# Reading a nanobody interface, edit by edit

The starting design is a 116-residue nanobody that sits across a helix and nearby strands of a Chlorovirus NFACT RNA-binding domain-containing protein. Every structure and binding outcome here is computed, and none comes from a measurement.

Target: MKTINFNGYTIVAGQNARENDMLTLQSSGNDMWFHVENIPGSHVILKDAVEVTKDVINYAAFIAASMSKGKGNVNVIYTNIYNVEKRKFSKPGEVFVESYQHVSINLK

Starting binder: QLQLVESGGGLVQAGGSLRLSCTASGSGDLMGWFRQGPGKEREFVAVIMVSNGAVYYVDSVKGRFTISRDNAKNTLYLQMNSLKSEDTAVYYCAAFRMSDEPYTYWGKGTRVTVSS

Predicted complex (target, then binder):
């Protein structure tokens, strides 16, 4: 797993399907989950996302986009970890998310 | 241990330009600029992902500031245009290692003063 500190927050990214599953399943409380929409990429967790600013959300989204297969303008979805579900027959790294927000990241 | 040395700060009138440089003894996974204004917390300004060149800026500097990196020289730049008095701060270069035990390297800072 890769970890970075930003503005007093901790951001954690999985590097493979097993790490993505472990990271997502171990996250709880006010943790926020990030992933590129419809593109292979890391699961990214913003730990303890209490009263986060737009800059912190956008930075975590930038990390998720940068650690994905995406190019150019990339949509990153994010939501509280409670909205992320690992179903019984899910593939490694596969989760289900019904309620989320979007942010667009330009990777140049 | 990675060492970072900033330069290029100074006194400039509002509307003017400055270019900051940061020479580094190596590289992080991300490199960026932060600033600390009088009586304020240190705040994020801009970041570049070293592996692919992706950049991100805080909203208050978009369209005015440009972060770039010369890979051959291990030098990070911040081109600051259309400077405003609220850009007055000590500017810090930062390098971030992404790992199981993450580490941030900081420079000593360079002062930018924007006068009206």
């Amino acid at each position: 797993m890769k970890t970075i500190n930003f503005n007093g927050y901790t951001i954690v990214a999985g590097q493979n399907a097993r790490e993505n599953d472990m990271l997502t399943l171990q996250s709880s409380g006010n943790d926020m989950w990030f992933h590129v929409e419809n593109i292979p990429g890391s699961h990214v967790i913003l730990k303890d996302a209490v009263e986060v600013t737009k800059d912190v959300i956008n930075y975590a989204a930038f990390i998720a986009a940068s650690m994905s297969k995406g190019k150019g303008n990339v949509n990153v979805i994010y939501t509280n970890i409670y909205n992320v579900e690992k179903r019984k027959f899910s593939k490694p790294g596969e989760v289900f998310v019904e309620s989320y927000q979007h942010v667009s990241i330009n990777l140049k | 241990q990675l060492q970072l040395v900033e330069s290029g700060g100074g006194l400039v009138q509002a509307g003017g330009s400055l270019r900051l440089s940061c020479t580094a003894s190596g590289s992080g996974d991300l490199m960026g600029w932060f600033r600390q204004g009088p009586g304020k917390e240190r705040e994020f300004v801009a970041v570049i992902m070293v592996s692919n060149g992706a950049v991100y800026y805080v909203d208050s500097v978009k369209g005015r500031f440009t972060i770039s990196r010369d890979n051959a020289k291990n030098t990070l730049y911040l081109q600051m245009n259309s400077l405003k008095s609220e850009d007055t701060a000590v500017y810090y270069c930062a390098a971030f290692r992404m790992s199981d035990e993450p580490y941030t390297y900081w420079g000593k800072g360079t002062r930018v003063t924007v006068s009206s």

Numbering is sequential along each chain, with no antibody scheme. Binder F44, V47, M49, A54 and Y56 cover the target helix bearing N58, Y59, F62 and S66, while binder D59 forms a salt bridge with target K54. Binder F34 rests on target F6, and the binder loop from F96 to P102 follows the target's first strand.

Each mutant is made from, and compared with, the best design so far, called the incumbent. All edits are in the binder.

## Mutant 1

The edits are Y to Q at position 56, S to Q at 99 and D to I at 100. Y56 hydrogen-bonds to target N58 and lies against F62, S99 pairs backbones with target T3, and D100 grazes target M1. Claim: this mutant binds better. Agree or disagree?

Result: Disagree; predicted binding is far worse. No reliable pose emerges, so the cause is unclear.

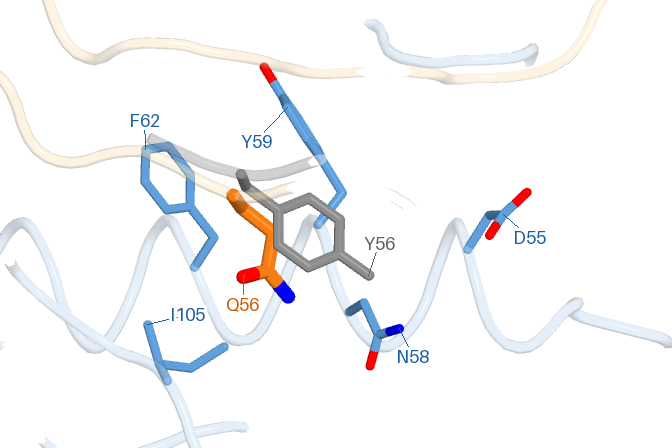
Y to Q at position 56 near target N58 and F62, with the old side chain gray, the new one orange and target residues blue. In every panel, a dashed line is a polar contact in that particular model; the description keeps to bonds found in a majority of the models.

## Mutant 2

Next come L to M at position 30, V to L at 55 and Y to F at 56. L30 brushes target I4 and the helix, V55 contacts target K108, and Y56 bonds to target N58. How does this stack up against the incumbent?

Result: Behind it in predicted binding. M30 settles against target I4, Y59 and I63, and F56 reaches target I105. Losing the N58 hydrogen bond and the K108 contact may outweigh that packing.

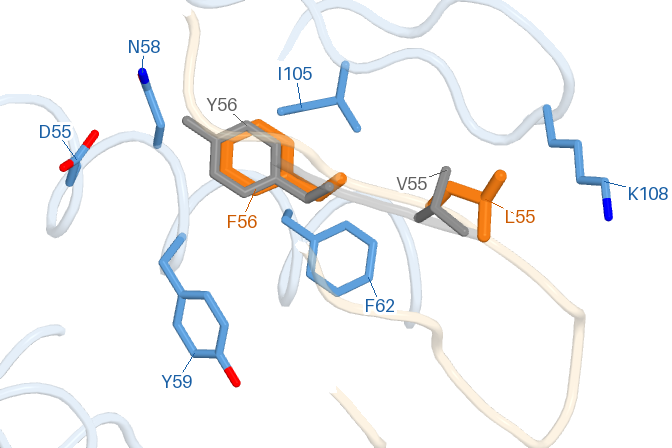
Y to F at position 56 and V to L at 55, near target N58, F62 and K108.

## Mutant 3

D to P at position 100 replaces a residue that only skims target M1. Is binding tighter or looser?

Result: Neither; it is predicted to be about the same, and the edit is not kept. P100 has no stable target contact, though binder S99 picks up target M1 and K2, and binder P102 meets target N5. The loop seems to tolerate proline's rigidity.

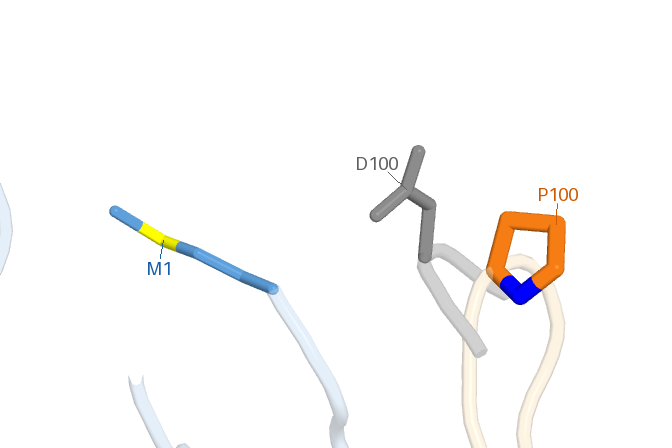
D to P at position 100, near target M1.

## Mutant 4

This mutant combines L to I at position 30, Y to N at 56 and P to S at 102. L30 makes only glancing contacts, Y56 meets target N58 and F62, and P102 rests on target T3. Does it gain or lose affinity?

Result: It loses a great deal of predicted affinity and has no dependable pose. Small polar residues at 56 and 102 may give up useful packing.

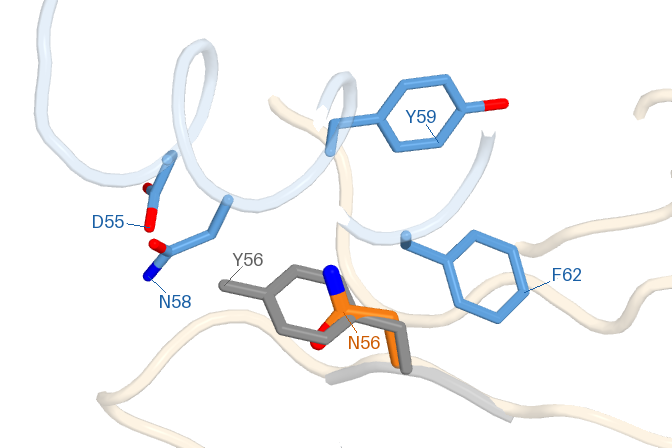
Y to N at position 56, overlaid on the incumbent's pose near target N58 and F62.

## Mutant 5

Now try M to D at position 49, G to W at 53 and S to A at 99. The old residues respectively contact target S66, graze K108 and pair with T3's backbone. Claim: binding improves. Agree or disagree?

Result: Disagree; modelled binding is much worse, with no convincing pose. A buried charge at 49 or crowding at 53 could be responsible.

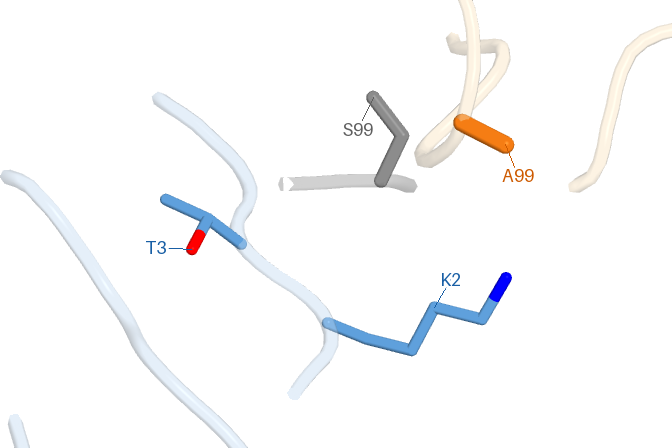
S to A at position 99, overlaid on the incumbent's pose near target K2 and T3.

## Mutant 6

The edits are V to E at position 47, V to E at 55 and Y to K at 56. Together, the old residues cover target N58, Y59, F62 and K108. How does this compare with the incumbent?

Result: Far behind it in the prediction, with no trustworthy placement. Charged groups are costly to strip of water, so they probably suit the target's aromatic Y59 and F62 poorly.

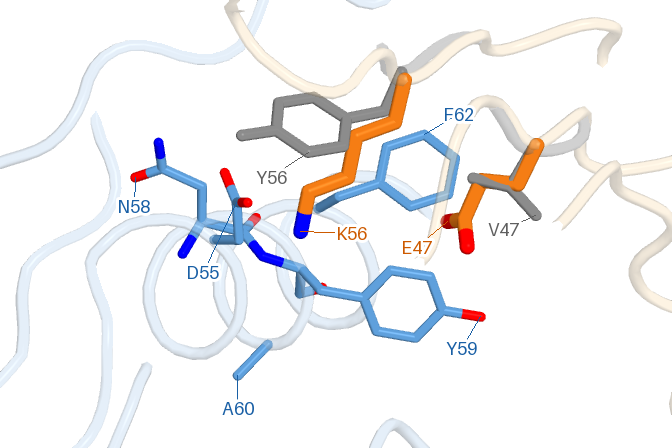
Y to K at position 56 and V to E at 47, overlaid on the incumbent's pose near target Y59 and F62.

## Mutant 7

A to L at position 54 changes a residue nestled against target F62 and L107. Does the mutant bind more tightly or more loosely?

Result: Far more loosely, the prediction says. This edit alone leaves no reliable pose, suggesting that alanine's methyl group fits where a branched leucine does not.

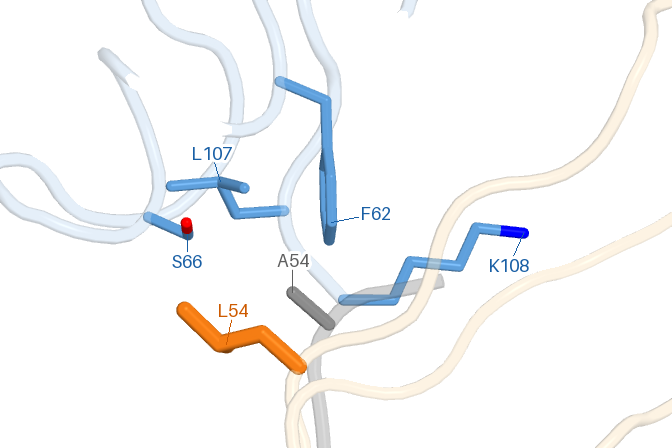
A to L at position 54, near target F62 and L107.

## Mutant 8

Here we have A to S at position 54, R to K at 97 and S to G at 99. A54 touches target F62 and L107, R97 skims target T3, and S99 bonds to T3's backbone. Is affinity gained or lost?

Result: Predicted affinity falls sharply, and the pose is uncertain. Serine's hydroxyl may be unwelcome among the nonpolar neighbors of position 54, though that edit is not isolated.

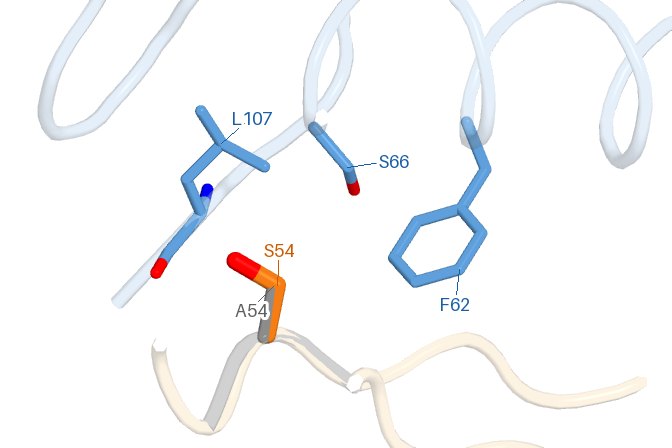
A to S at position 54, overlaid on the incumbent's pose near target F62 and L107.

## Mutant 9

Next come V to Y at position 55, Y to L at 56 and R to H at 97. V55 contacts target K108, Y56 meets target N58 and F62, and R97 grazes target T3. Claim: this is a better binder. Agree or disagree?

Result: Agree, it is predicted to bind better, and all three edits carry forward. L56 gives up the hydrogen bond but lies against target Y59 as well as N58 and F62. Y55 and H97 keep their predecessors' contacts, so leucine's fit against the aromatic rings is a plausible cause.

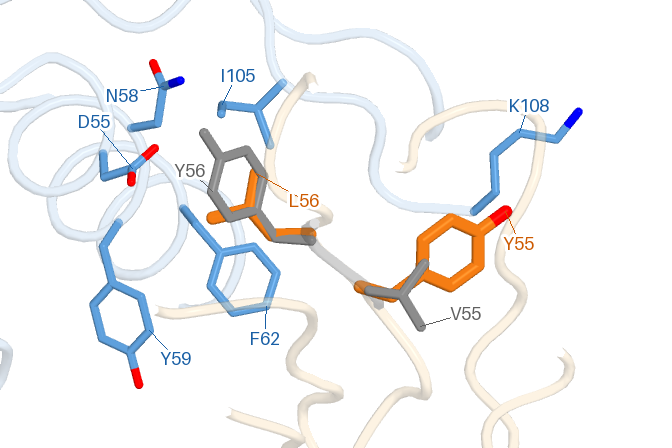
Y to L at position 56 and V to Y at 55, near target Y59, F62 and K108.

## Mutant 10

L to Y at position 56 reverts the residue now touching target N58, Y59 and F62. How does this stack up against the new incumbent?

Result: Behind it in computed binding. Tyrosine regains the bond to target N58 and reaches I105, but loses Y59. This single edit shows that leucine is preferred here, probably because its packing is worth more than the hydrogen bond.

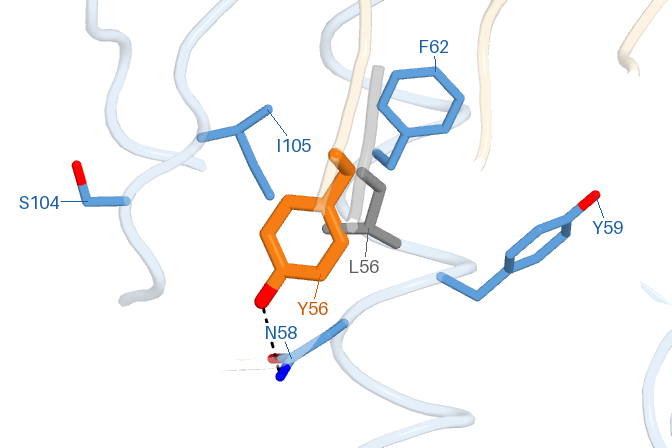
L to Y at position 56, near target N58, Y59 and I105.

## Mutant 11

This mutant combines Y to T at position 55, L to Y at 56 and D to P at 100. Y55 rests on target K108, L56 sits on the helix, and D100 brushes target M1. Is binding tighter or looser?

Result: Looser, as modelled. T55 leaves target K108, Y56 again misses target Y59, and binder L30 slips off target F62. The reversion at 56 could be explanation enough.

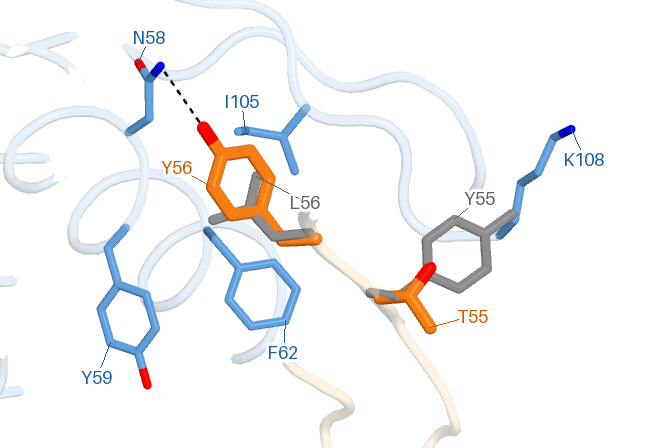
L to Y at position 56 and Y to T at 55, near target Y59 and K108.

## Mutant 12

H to S at position 97 alters a residue in faint contact with target T3. Does affinity rise or fall?

Result: Neither; predicted affinity is about level, and H97 stays. S97 also skims T3. Binder F96 and P102 lose their packing on target I4, at no evident cost.

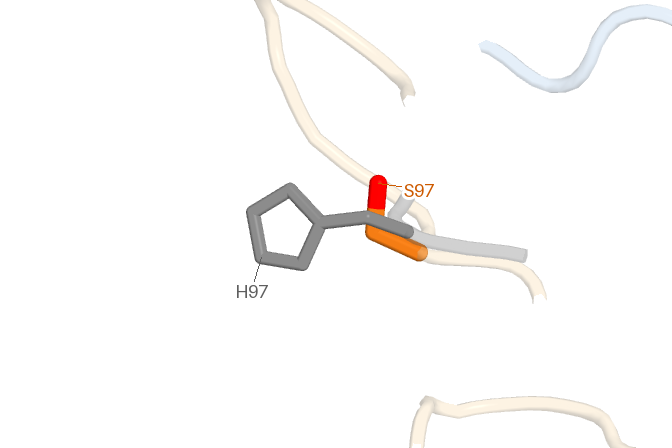
H to S at position 97, with no target residue close enough to draw.

## Mutant 13

The edits are M to I at position 49, A to L at 54 and L to V at 56. M49 contacts target S66, A54 meets target F62 and L107, and L56 sits on the helix. Claim: this beats the incumbent. Agree or disagree?

Result: Disagree; expected binding is far worse, with no credible pose. Leucine at 54, damaging on its own earlier, is the leading suspect.

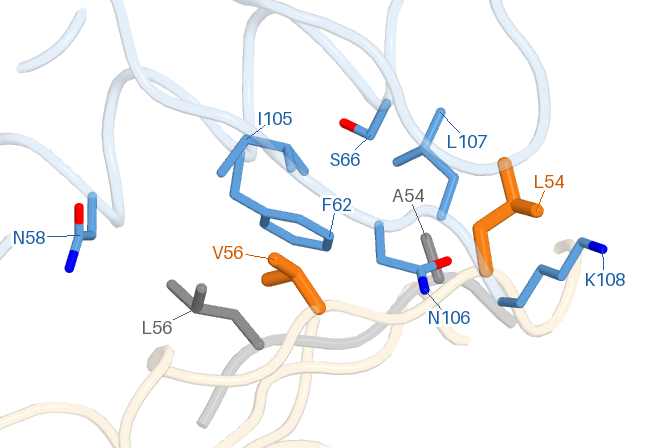
L to V at position 56 and A to L at 54, near target N58, F62 and L107.

## Mutant 14

Now try M to F at position 49, A to G at 54 and L to I at 56. The old residues line the target helix from N58 to S66 and reach L107. Where does this mutant stand?

Result: Behind the incumbent in predicted binding. F49 adds target F62 and I56 keeps leucine's partners, but G54 hardly reaches the target. Binder F44 shifts from target Y59 to D55, and binder V47 loses target F62. Poorer coverage of those rings may explain the drop.

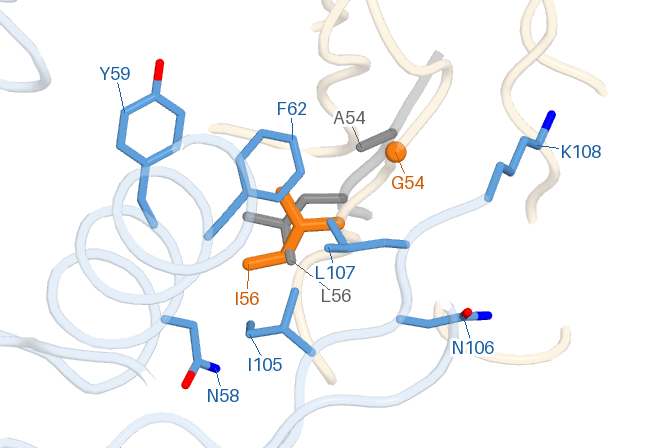
L to I at position 56 and A to G at 54, near target Y59, F62 and L107.

## Mutant 15

Here we have G to L at position 53, L to I at 56 and M to D at 98. G53 grazes target K108, L56 rests on the helix, and M98 lies against target K2 and I4. Does binding tighten or loosen?

Result: It is predicted to loosen greatly, with no reliable pose. Bulk at 53 or a charge beside nonpolar target I4 could be to blame.

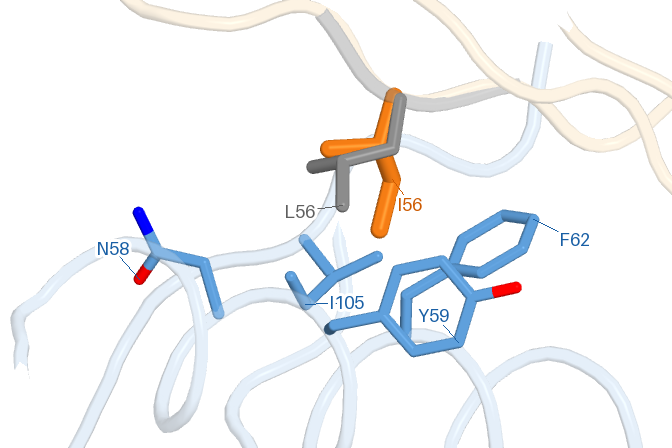
L to I at position 56, overlaid on the incumbent's pose near target Y59 and F62.

## Mutant 16

Next come Y to V at position 55, S to G at 99 and D to P at 100. Y55 contacts target K108, S99 pairs backbones with target T3, and D100 skims target M1. Is affinity gained or lost?

Result: Predicted affinity is gained, and all three edits carry forward. V55 makes only light contacts, G99 keeps the backbone bond, and binder M49 gains target F62. Glycine and proline may favor a loop shape that suits the strand, but the edits' contributions cannot be separated.

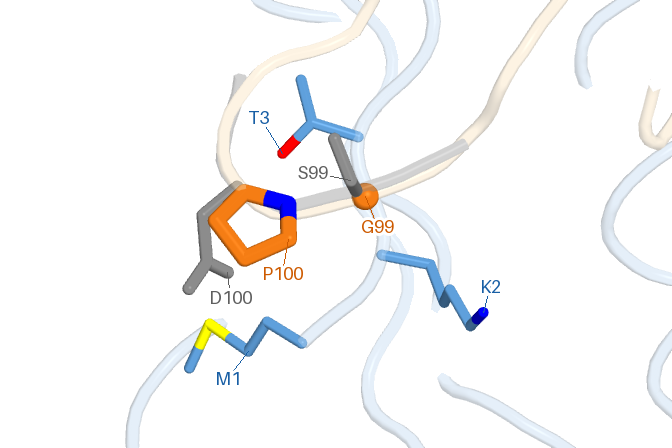
S to G at position 99 and D to P at 100, near target M1, K2 and T3.

## Mutant 17

This mutant combines N to S at position 52, A to W at 54 and F to Y at 96. N52 brushes target S66, A54 touches target F62 and L107, and F96 rests on target I4. Claim: binding improves. Agree or disagree?

Result: Disagree; computed binding is far worse. S52 has no lasting contact, and Y96 keeps I4. W54 adds target S66 and K108, but binder L30 and M49 lose target F62, and L30 also loses I4. Tryptophan may be propping the surfaces apart.

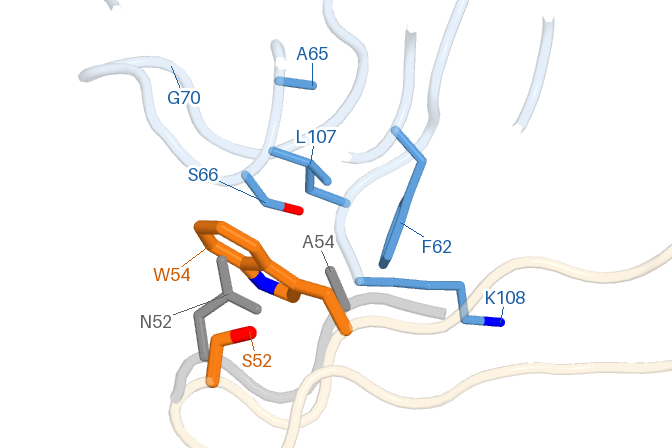
A to W at position 54 and N to S at 52, near target F62, S66 and L107.

## Mutant 18

F to Q at position 96 replaces a ring lying against target I4. How does this stack up against the incumbent?

Result: Far ahead of it in predicted binding, and the edit is kept. Q96 retains I4, adds target N5 and hydrogen-bonds to N5's backbone, although binder L30 loses target F62. Glutamine's amide probably anchors the loop to the strand in a way phenylalanine cannot.

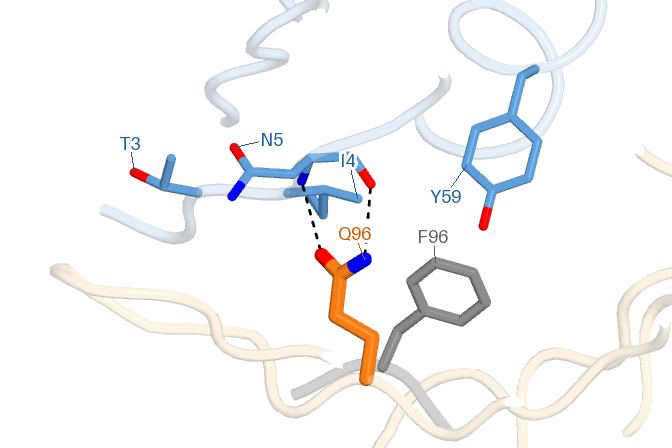
F to Q at position 96, near target I4 and N5.

## Mutant 19

The edits are A to L at position 54, V to P at 55 and L to G at 56. A54 and L56 both press on target F62, while V55 grazes target F62 and N106. Is binding tighter or looser?

Result: Far looser in the prediction, with no dependable pose. Leucine may crowd position 54, while proline could distort the backbone and glycine removes the side chain that covered the helix.

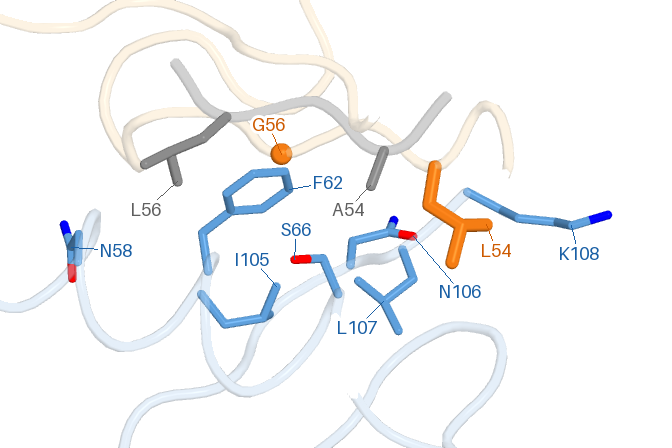
L to G at position 56 and A to L at 54, near target N58, F62 and L107.

## What this target wants

The best design is mutant 18, predicted to bind far better than the start, with a confidently modelled interface. It carries Y to L at position 56, F to Q at 96, R to H at 97, S to G at 99 and D to P at 100.

Final binder: QLQLVESGGGLVQAGGSLRLSCTASGSGDLMGWFRQGPGKEREFVAVIMVSNGAVLYVDSVKGRFTISRDNAKNTLYLQMNSLKSEDTAVYYCAAQHMGPEPYTYWGKGTRVTVSS

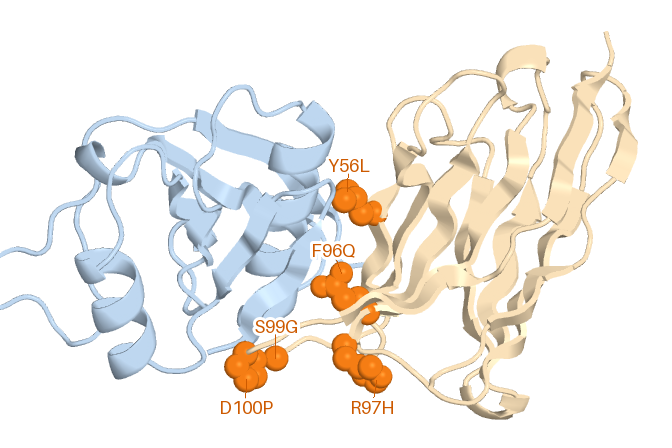
The final complex, with the target pale blue, the binder pale orange and side chains that differ from the start as orange spheres.

The predictions favor a close-fitting nonpolar cover over target Y59 and F62: leucine at binder position 56 and alanine at 54, supported by F44, V47 and M49. Around it, binder F34 meets target F6, binder L30 meets target I4 and I63, and binder D59 pairs with target K54.

Along the target's first strand, they favor hydrogen bonds to the backbone, from binder Q96 to target N5 and from binder G99 to target T3, with binder M98 and P102 packing alongside. Binder positions 55, 97 and 100 appear more forgiving.

The predictions argue against leucine at 54 and a return to tyrosine at 56. Other replacements for A54, bulk at 53, and charges at nonpolar contacts also fare badly, though only tested alongside other edits.